# Reading a nanobody interface on a Verrucomicrobiota DNA polymerase subunit beta

The starting design is a 122-residue nanobody that sets all three CDR loops, and a little framework, against DNA polymerase subunit beta from Verrucomicrobiota (the sequence may be a single domain). Structures and effects on binding are all computed here, not measured.

Target: MLIDDRFKANAHDLCKQFGISRLYVFGSIARGEETHRSDIDFLAEFDTPSPATMPERYLGFIEEAQKRFDRPVQLMTPRMIRNPHLKRSIERDLTVIHE

Starting nanobody: QVQLQESGGGSVQAGGSLKLSCAASGRTFIIYAMGWFRQAPGQDREFVATILFQGRTYYADSVKGRFTISRDNAKNTGYLQMNSLKPEDTAVYYCAANVVDYDDDDDGYAYWGQGTQVTVSS

The predicted pose of the binder on its target:
Amino acid sequence: MLIDDRFKANAHDLCKQFGISRLYVFGSIARGEETHRSDIDFLAEFDTPSPATMPERYLGFIEEAQKRFDRPVQLMTPRMIRNPHLKRSIERDLTVIHE
Amino acid sequence: QVQLQESGGGSVQAGGSLKLSCAASGRTFIIYAMGWFRQAPGQDREFVATILFQGRTYYADSVKGRFTISRDNAKNTGYLQMNSLKPEDTAVYYCAANVVDYDDDDDGYAYWGQGTQVTVSS
């Protein structure tokens, strides 16, 4: 089971580091269908987002999460999921990891 | 600002292939989504495909299995490989993109290219 206490502790540390007020997982991880090679799909609500800070925070989260969890990471934000062409199953599978 | 320039359009016989490119230039931003749309005369603009920064792809049902979207993040360039082309694929193809920032424009894609014509003859 990927989502255990250690996973959550690492996620909390990342949220503090990059200023994330709420973090969800979705996709295969949220459905319990993951393999050891499955991507981790995150949805993050960033604190005080701005054009000046978001590129570095977005990339930094991805890089550090991939290191900590040793698997590929996909990162979405609420603005990205408002795109109707991306918004298929995400809402059904959201699991809160940090808040 | 991001500026998008399409290339690779043209005329081809049914069953043929074309590869479109979309080069993004301007300020350094992270382009979280690059997409392709198309519009035939007298019709609404239609979603074709999109690819996210980390490589996840989404396709319209009408092109799934025939078109492949890809991107090169180092070059800020997206590609649309179109195989098994049909006369129904005839349209102006537009590249579209959105960036990682906190701009209030939230309609999915903030930047659009000028379009490139694709014509498929029977």

Numbering runs sequentially along each chain, with no antibody scheme. In CDR1, I30 lies against a target helix at P55, Y58 and L59, and Y32 rests on target M80. In CDR2, L52 meets target M76 and L86, F53 meets target L59, Q54 sits by target I62 and Q74, and R56 forms salt bridges with target D39 and D41. CDR3 covers target P49, P51, M54 and Y58, and reaches target N83 through Y109. Framework residues F37 and F47 lean on target H85.

Every swap is in the nanobody, and each trial is built on and compared with the incumbent, the best design so far.

## CDR2 and the edges of the site

Trial 1, L52F+R56N+Y102L, ranks far lower than the start. No reliable pose emerges, so only the old contacts can guide us. The swaps put a bulky ring by target M76 and L86, remove the charge paired with target D39 and D41, and take an aromatic off target P49. Any of these could contribute.

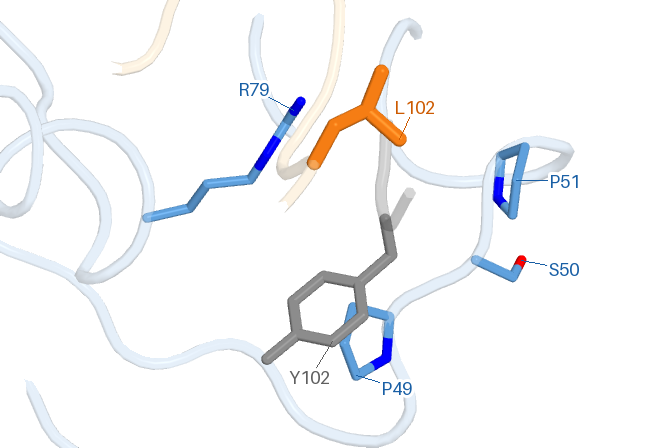
Y102L near target P49, S50, P51 and R79, with the variant laid onto the earlier pose; in the close-ups, old side chains are gray, new ones orange and target residues blue. These views use one predicted model apiece and draw its polar contacts as dashes; the text goes by what most predictions agree on, which may be fewer bonds.

Trial 2 is Q54F alone, a large predicted loss. The glutamine lies between target I62 and Q74, where a helix meets a strand, and with phenylalanine the complex cannot be modelled confidently. A flexible, polar side chain probably suits this spot better than a rigid ring.

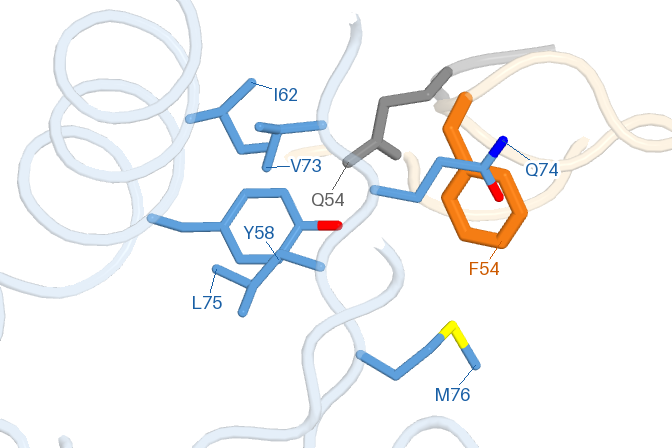
Q54F among target Y58, I62, Q74 and L75.

In trial 3, Y109S comes out behind in the prediction. Tyrosine both rests against target N83 and hydrogen-bonds to it. Serine keeps a hydroxyl but apparently lacks the reach, and holds no lasting contact. Binder D101 also loses touch with target P51.

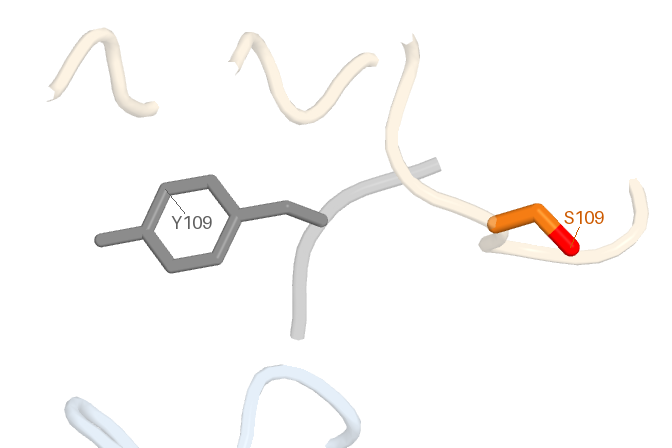
Y109S, with the old binder laid onto the new pose and no target residues drawn.

## CDR1 and CDR3 along the target helices

I30H+D106N, trial 4, falls far behind in the prediction and has no dependable pose. D106 only grazes target R79, whereas I30 fills the greasy surface of target P55, Y58 and L59. A polar histidine there is the likelier problem, though the swaps are not separated.

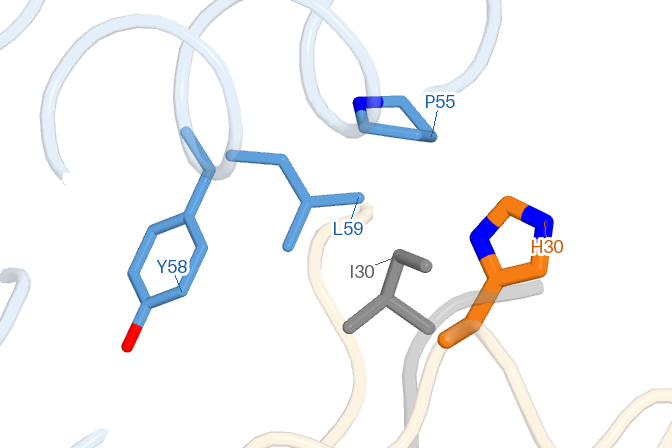
I30H beside target P55, Y58 and L59.

Trial 5 combines T50I+Y102D+D106E and ranks much lower. Y102 gives up its ring against target P49, while T50 and D106 start with only faint contacts, to target L86 and R79 respectively. With no trustworthy placement for the variant, the contacts cannot say which swap matters.

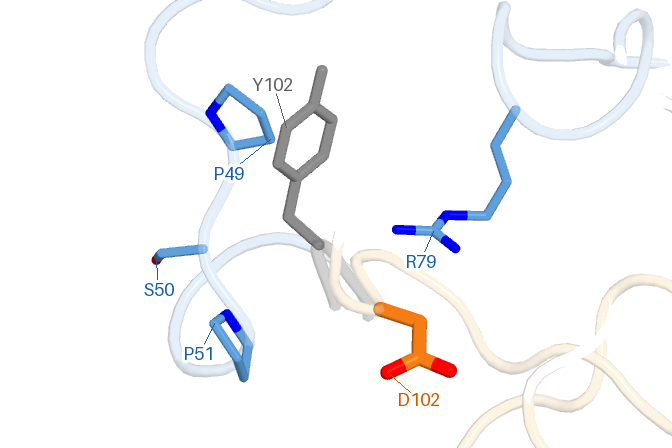
Y102D near target P49, S50, P51 and R79.

Y32F, in trial 6, is a predicted loss. Phenylalanine keeps the ring that lies on target M80, yet the pose becomes uncertain. The missing hydroxyl hints that some polarity is useful here, but the tyrosine shows no hydrogen bond to the target that would explain it.

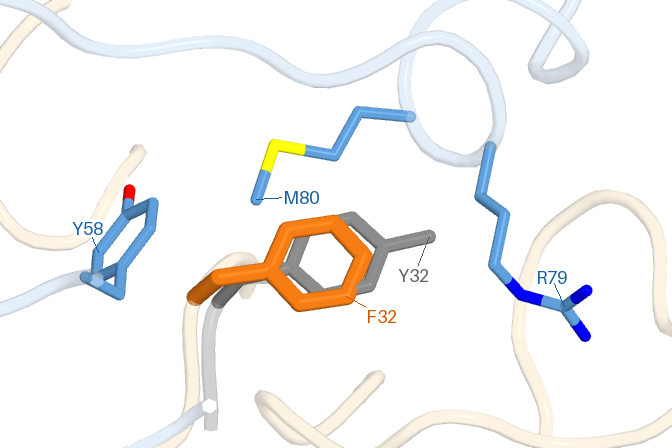
Y32F beside target Y58, R79 and M80.

Trial 7 tries Y109R, which ranks far lower and yields no convincing complex. Like serine, arginine gives up the ring that lies against target N83. It also brings positive charge toward a region holding target R79 and R82, which may be why it fares worse than serine.

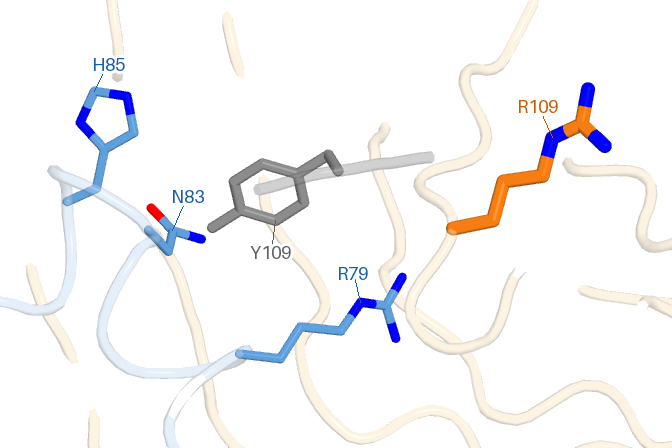
Y109R near target R79, N83 and H85, with the variant laid onto the earlier pose.

Trial 8, V100I+D101G+D103E, comes out ahead in the prediction and becomes the incumbent. Isoleucine keeps valine's contacts with target M54 and Y58 and extends to P55. Glycine merely brushes the target from P49 to M54, where aspartate pressed on P51, and E103 stays as marginal to target R79 as D103.

The surroundings adjust too. Binder F53 reaches target Y58, Q54 hydrogen-bonds to the backbone of target L75, and the backbone of Y102 bonds to target R79. Y102 leaves target P49, and R56 loses its bridge to target D39. Fuller hydrophobic packing and a more pliable CDR3 are plausible causes, but this trial cannot divide the credit.

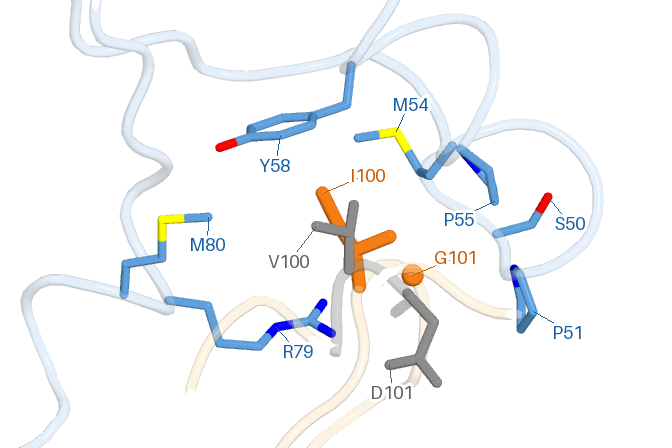
V100I and D101G near target S50, P51, M54, P55 and Y58.

With L52F+G101H+Y102F, trial 9 is a large predicted loss, and the pose is unresolved. Histidine adds bulk where glycine skims the target's P49–P51 loop, and phenylalanine again replaces the leucine against target M76. Y102F could in principle keep its backbone bond to target R79, so crowding at the other two positions is the more natural guess.

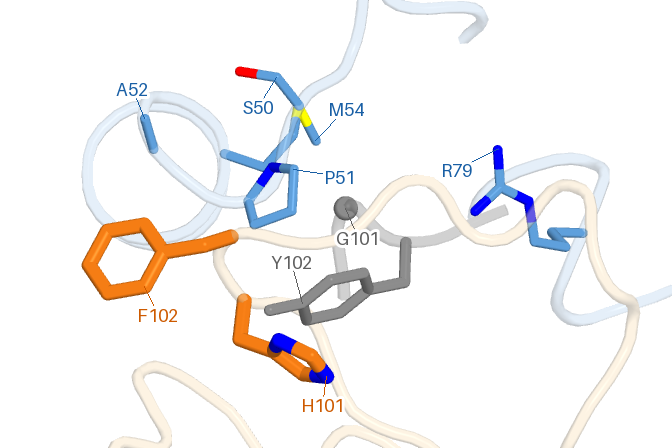
Y102F and G101H near target S50, P51, M54 and R79, with the variant laid onto the earlier pose.

## Around target R82 and the strand edge

Trial 10 brings A33L+T50D, a predicted gain, and both swaps are carried forward. Alanine has no regular partner, but L33 lies against target R82. D50 trades threonine's contact with target L86 for a salt bridge to the same arginine. The pairing makes chemical sense, since arginine offers both a hydrocarbon stem and a charged tip.

Binder L52 adds target M80, R56 adds target L86, and the binder's Y58 moves from target L86 to N83. The framework contacts with target H85 disappear, so they seem dispensable.

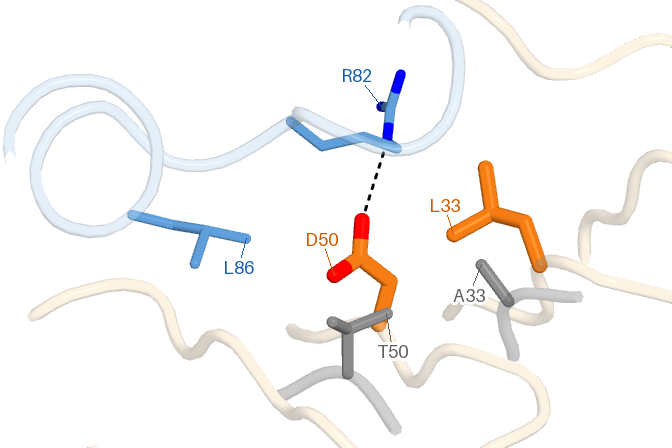
T50D and A33L beside target R82 and L86.

I30F+Q54L+T57A ranks far lower in trial 11, with no credible pose. In the incumbent, Q54 hydrogen-bonds to target Y58 and to the backbone of target V73 and L75, which a leucine side chain cannot do. The ring at position 30 may also crowd target P55 and L59. T57 has no stable target contact to lose.

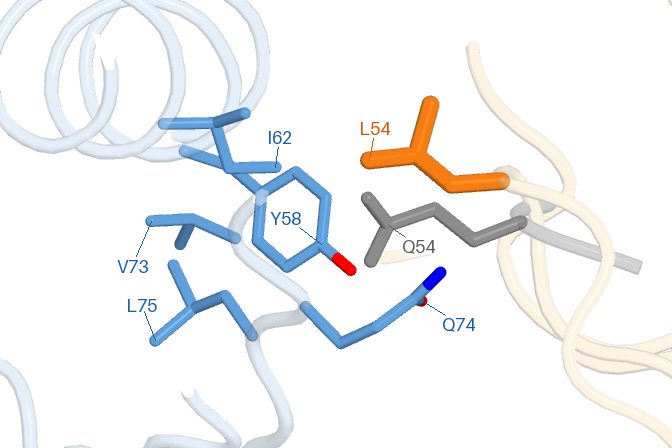
Q54L among target Y58, I62, V73, Q74 and L75.

Trial 12, D50T+Q54L+D104E, also lands far behind in the prediction, this time with a shifted pose to inspect. L54 touches target I62 and Q74 and makes a backbone bond to Q74, but the glutamine's hydrogen bonds are gone. T50 only grazes target L86, the bridge to target R82 is lost, and E104 drops a faint contact with target R79.

Binder L33 leaves target R82, L52 leaves target M80, and the framework returns to target H85. Losing two polar anchors together probably lets the nanobody slip back toward its earlier seating.

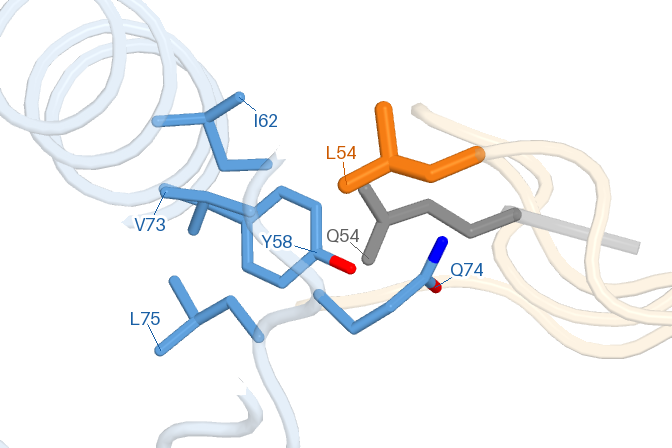
Q54L with target Y58, I62, V73, Q74 and L75.

## The CDR3 turn and its neighbours

Trial 13 is the single reversion G101D, and the predicted loss is large. Aspartate sits against target P51 again and Y102 regains target P49, while L52 loses target M80. Recovering contacts is evidently not enough. This isolates glycine as valuable in the incumbent, probably because it lets the loop turn close to the target without a charged side chain in the way.

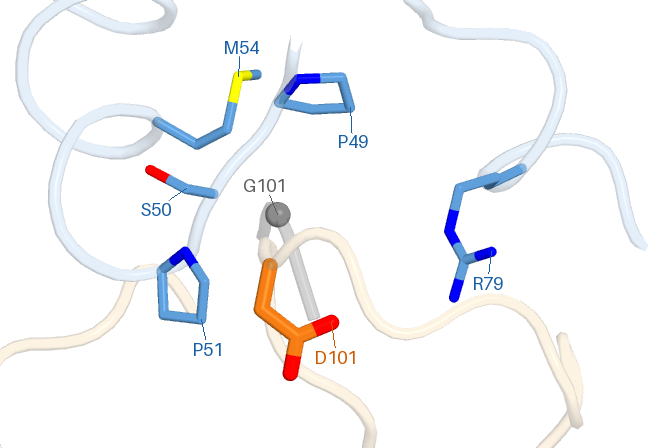
G101D near target P49, S50, P51, M54 and R79.

In trial 14, Y32N+R56I+E103D ranks much lower and cannot be placed with confidence. Asparagine offers target M80 less surface than tyrosine, and isoleucine cannot keep R56's salt bridge to target D41. E103 only skims target R79, making its shortening the least obvious cause.

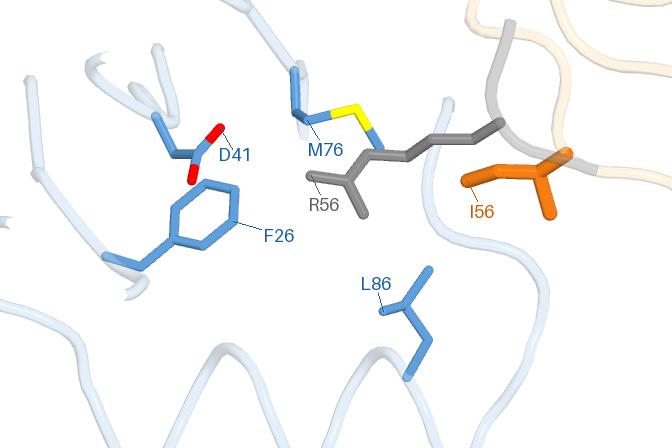
R56I beside target F26, D41, M76 and L86.

D50G+N98I, trial 15, comes out far behind in the prediction, again without a settled pose. Glycine removes the carboxylate paired with target R82, and N98, which just reaches target R79, turns hydrophobic. Both trials that remove D50 lose heavily, although neither removes it alone.

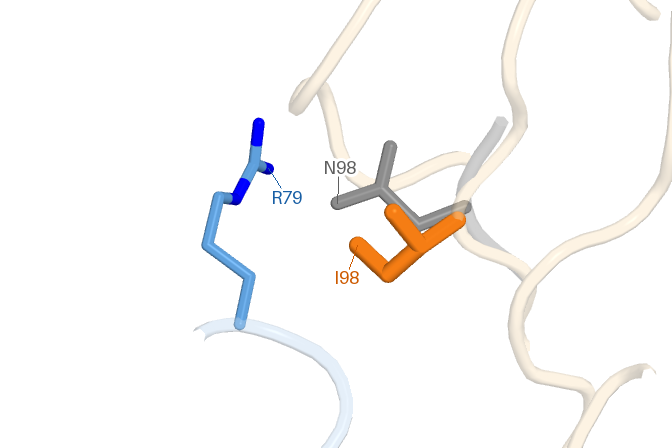
N98I near target R79, with the variant laid onto the earlier pose.

## CDR1 and CDR2 on the hydrophobic surface

Trial 16, F29M+F53Y+R56G, ranks lower. Y53 keeps phenylalanine's contacts with target Y58 and L59, and M29 gains a light touch on target P51. G56 surrenders both the bridge to target D41 and the contact with target L86. Binder L52 also leaves target M76, while D105 picks up target R79. The missing arginine is the most visible cost.

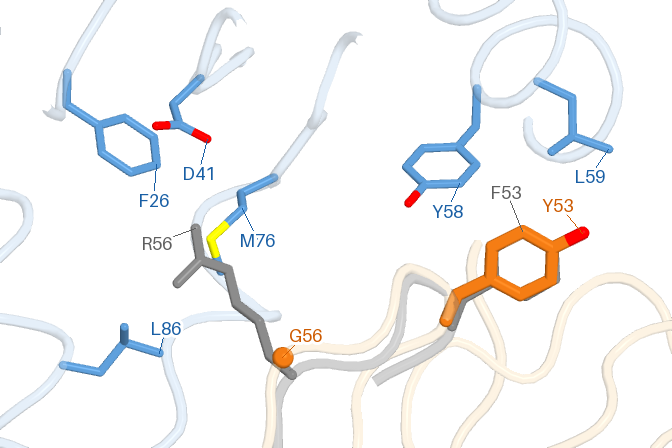
F53Y and R56G near target D41, Y58, L59, M76 and L86.

Y32E+L52I+Y102D, in trial 17, ranks about level with the incumbent and is not carried forward. E32 still touches target M80, and adds a hydrogen bond to target T77 and a salt bridge to target R79. I52 preserves leucine's contacts with target M76 and M80. D102, however, gives up tyrosine's packing against target P51 and its backbone bond to target R79.

Elsewhere, L33 gains target M80, the backbone of G108 bonds to target R82, and R56 leaves target L86. Gains and losses may simply cancel. Neither tyrosine is indispensable in this combination.

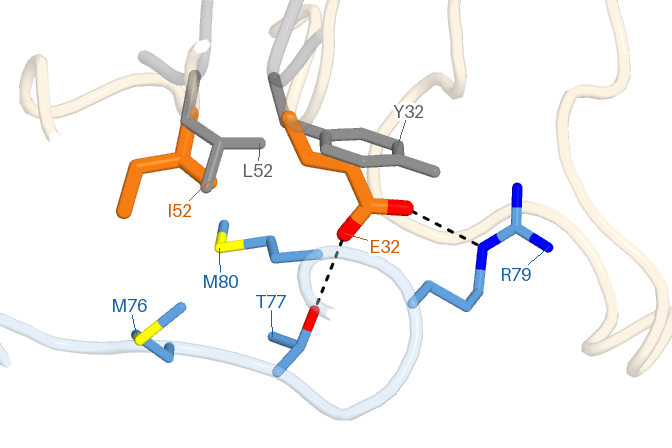
Y32E and L52I beside target M76, T77, R79 and M80.

Trial 18, I30M, ranks higher and takes over as the incumbent. Isoleucine by now touches only target P55 and L59, and methionine takes in target Y58 as well. A flexible, unbranched hydrophobe may follow this helix better than isoleucine or the rings tried earlier. Binder F53 lets go of target Y58, and the backbone of D104 gains a hydrogen bond to target R79.

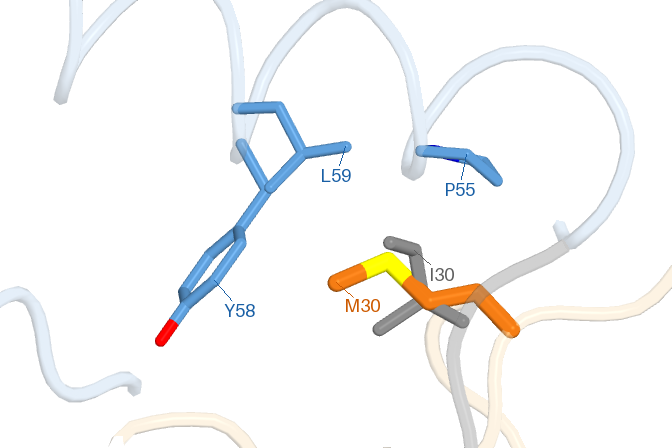
I30M against target P55, Y58 and L59.

L33I, trial 19, makes no clear difference in the prediction, so leucine stays. Isoleucine loses the contact with target R82, but binder D107 forms a salt bridge to that arginine and F29 meets target A52. Meanwhile M30 loses target L59 and Q54 loses target I62. Leucine's own contact with the arginine looks replaceable.

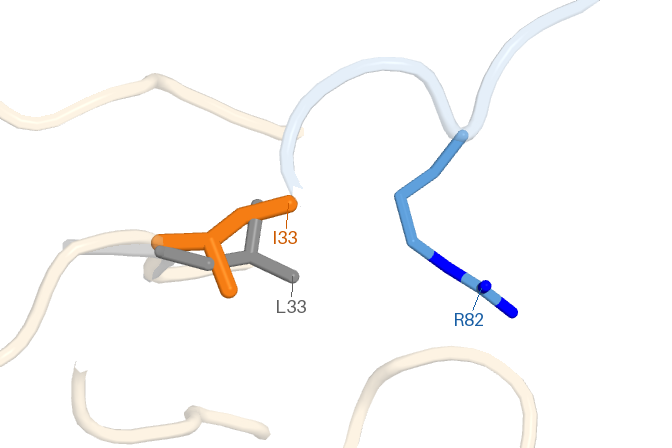
L33I beside target R82.

## What the target wants from a binder

The best design overall comes from trial 18 and carries I30M+A33L+T50D+V100I+D101G+D103E. It ranks far higher than the start, and its interface is predicted with confidence.

Final nanobody: QVQLQESGGGSVQAGGSLKLSCAASGRTFMIYLMGWFRQAPGQDREFVADILFQGRTYYADSVKGRFTISRDNAKNTGYLQMNSLKPEDTAVYYCAANVIGYEDDDDGYAYWGQGTQVTVSS

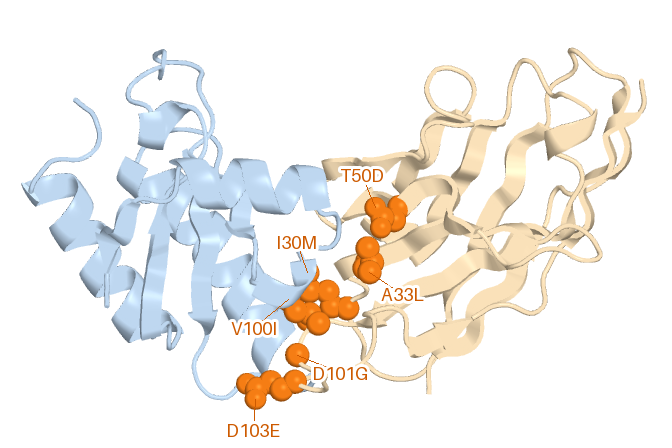
The whole final complex, with the target in pale blue, the binder in pale orange and the side chains that differ from the start as orange spheres.

The predictions favor aliphatic side chains on the target's M54–L59 helix, with methionine at binder position 30 and isoleucine at 100, and an aromatic at 53 beside them. Target M76 and M80 suit leucine or isoleucine at 52. Position 101 does best as glycine, whose backbone bonds to that of target S50 in the final model.

Polar partners are favored around that hydrophobic centre. Q54 bonds to target Y58 and the backbone of target V73 and L75, and R56 pairs with target D41. Target R79 and R82 welcome acidic side chains and backbone hydrogen bonds: in the final model, D104 engages the first, while the D107 backbone, L33 and Y109 meet the second. D50 is worth keeping on the evidence of the trials, though its salt bridge to target R82 is not among the final model's contacts.

The clearest things to avoid, each a predicted loss on its own, are phenylalanine at 54 or 32, aspartate at 101, and serine or arginine at 109. Rings at 30 or 52, leucine at 54 and replacements for R56 also fare poorly, but only ever alongside other swaps, so those cautions are less certain.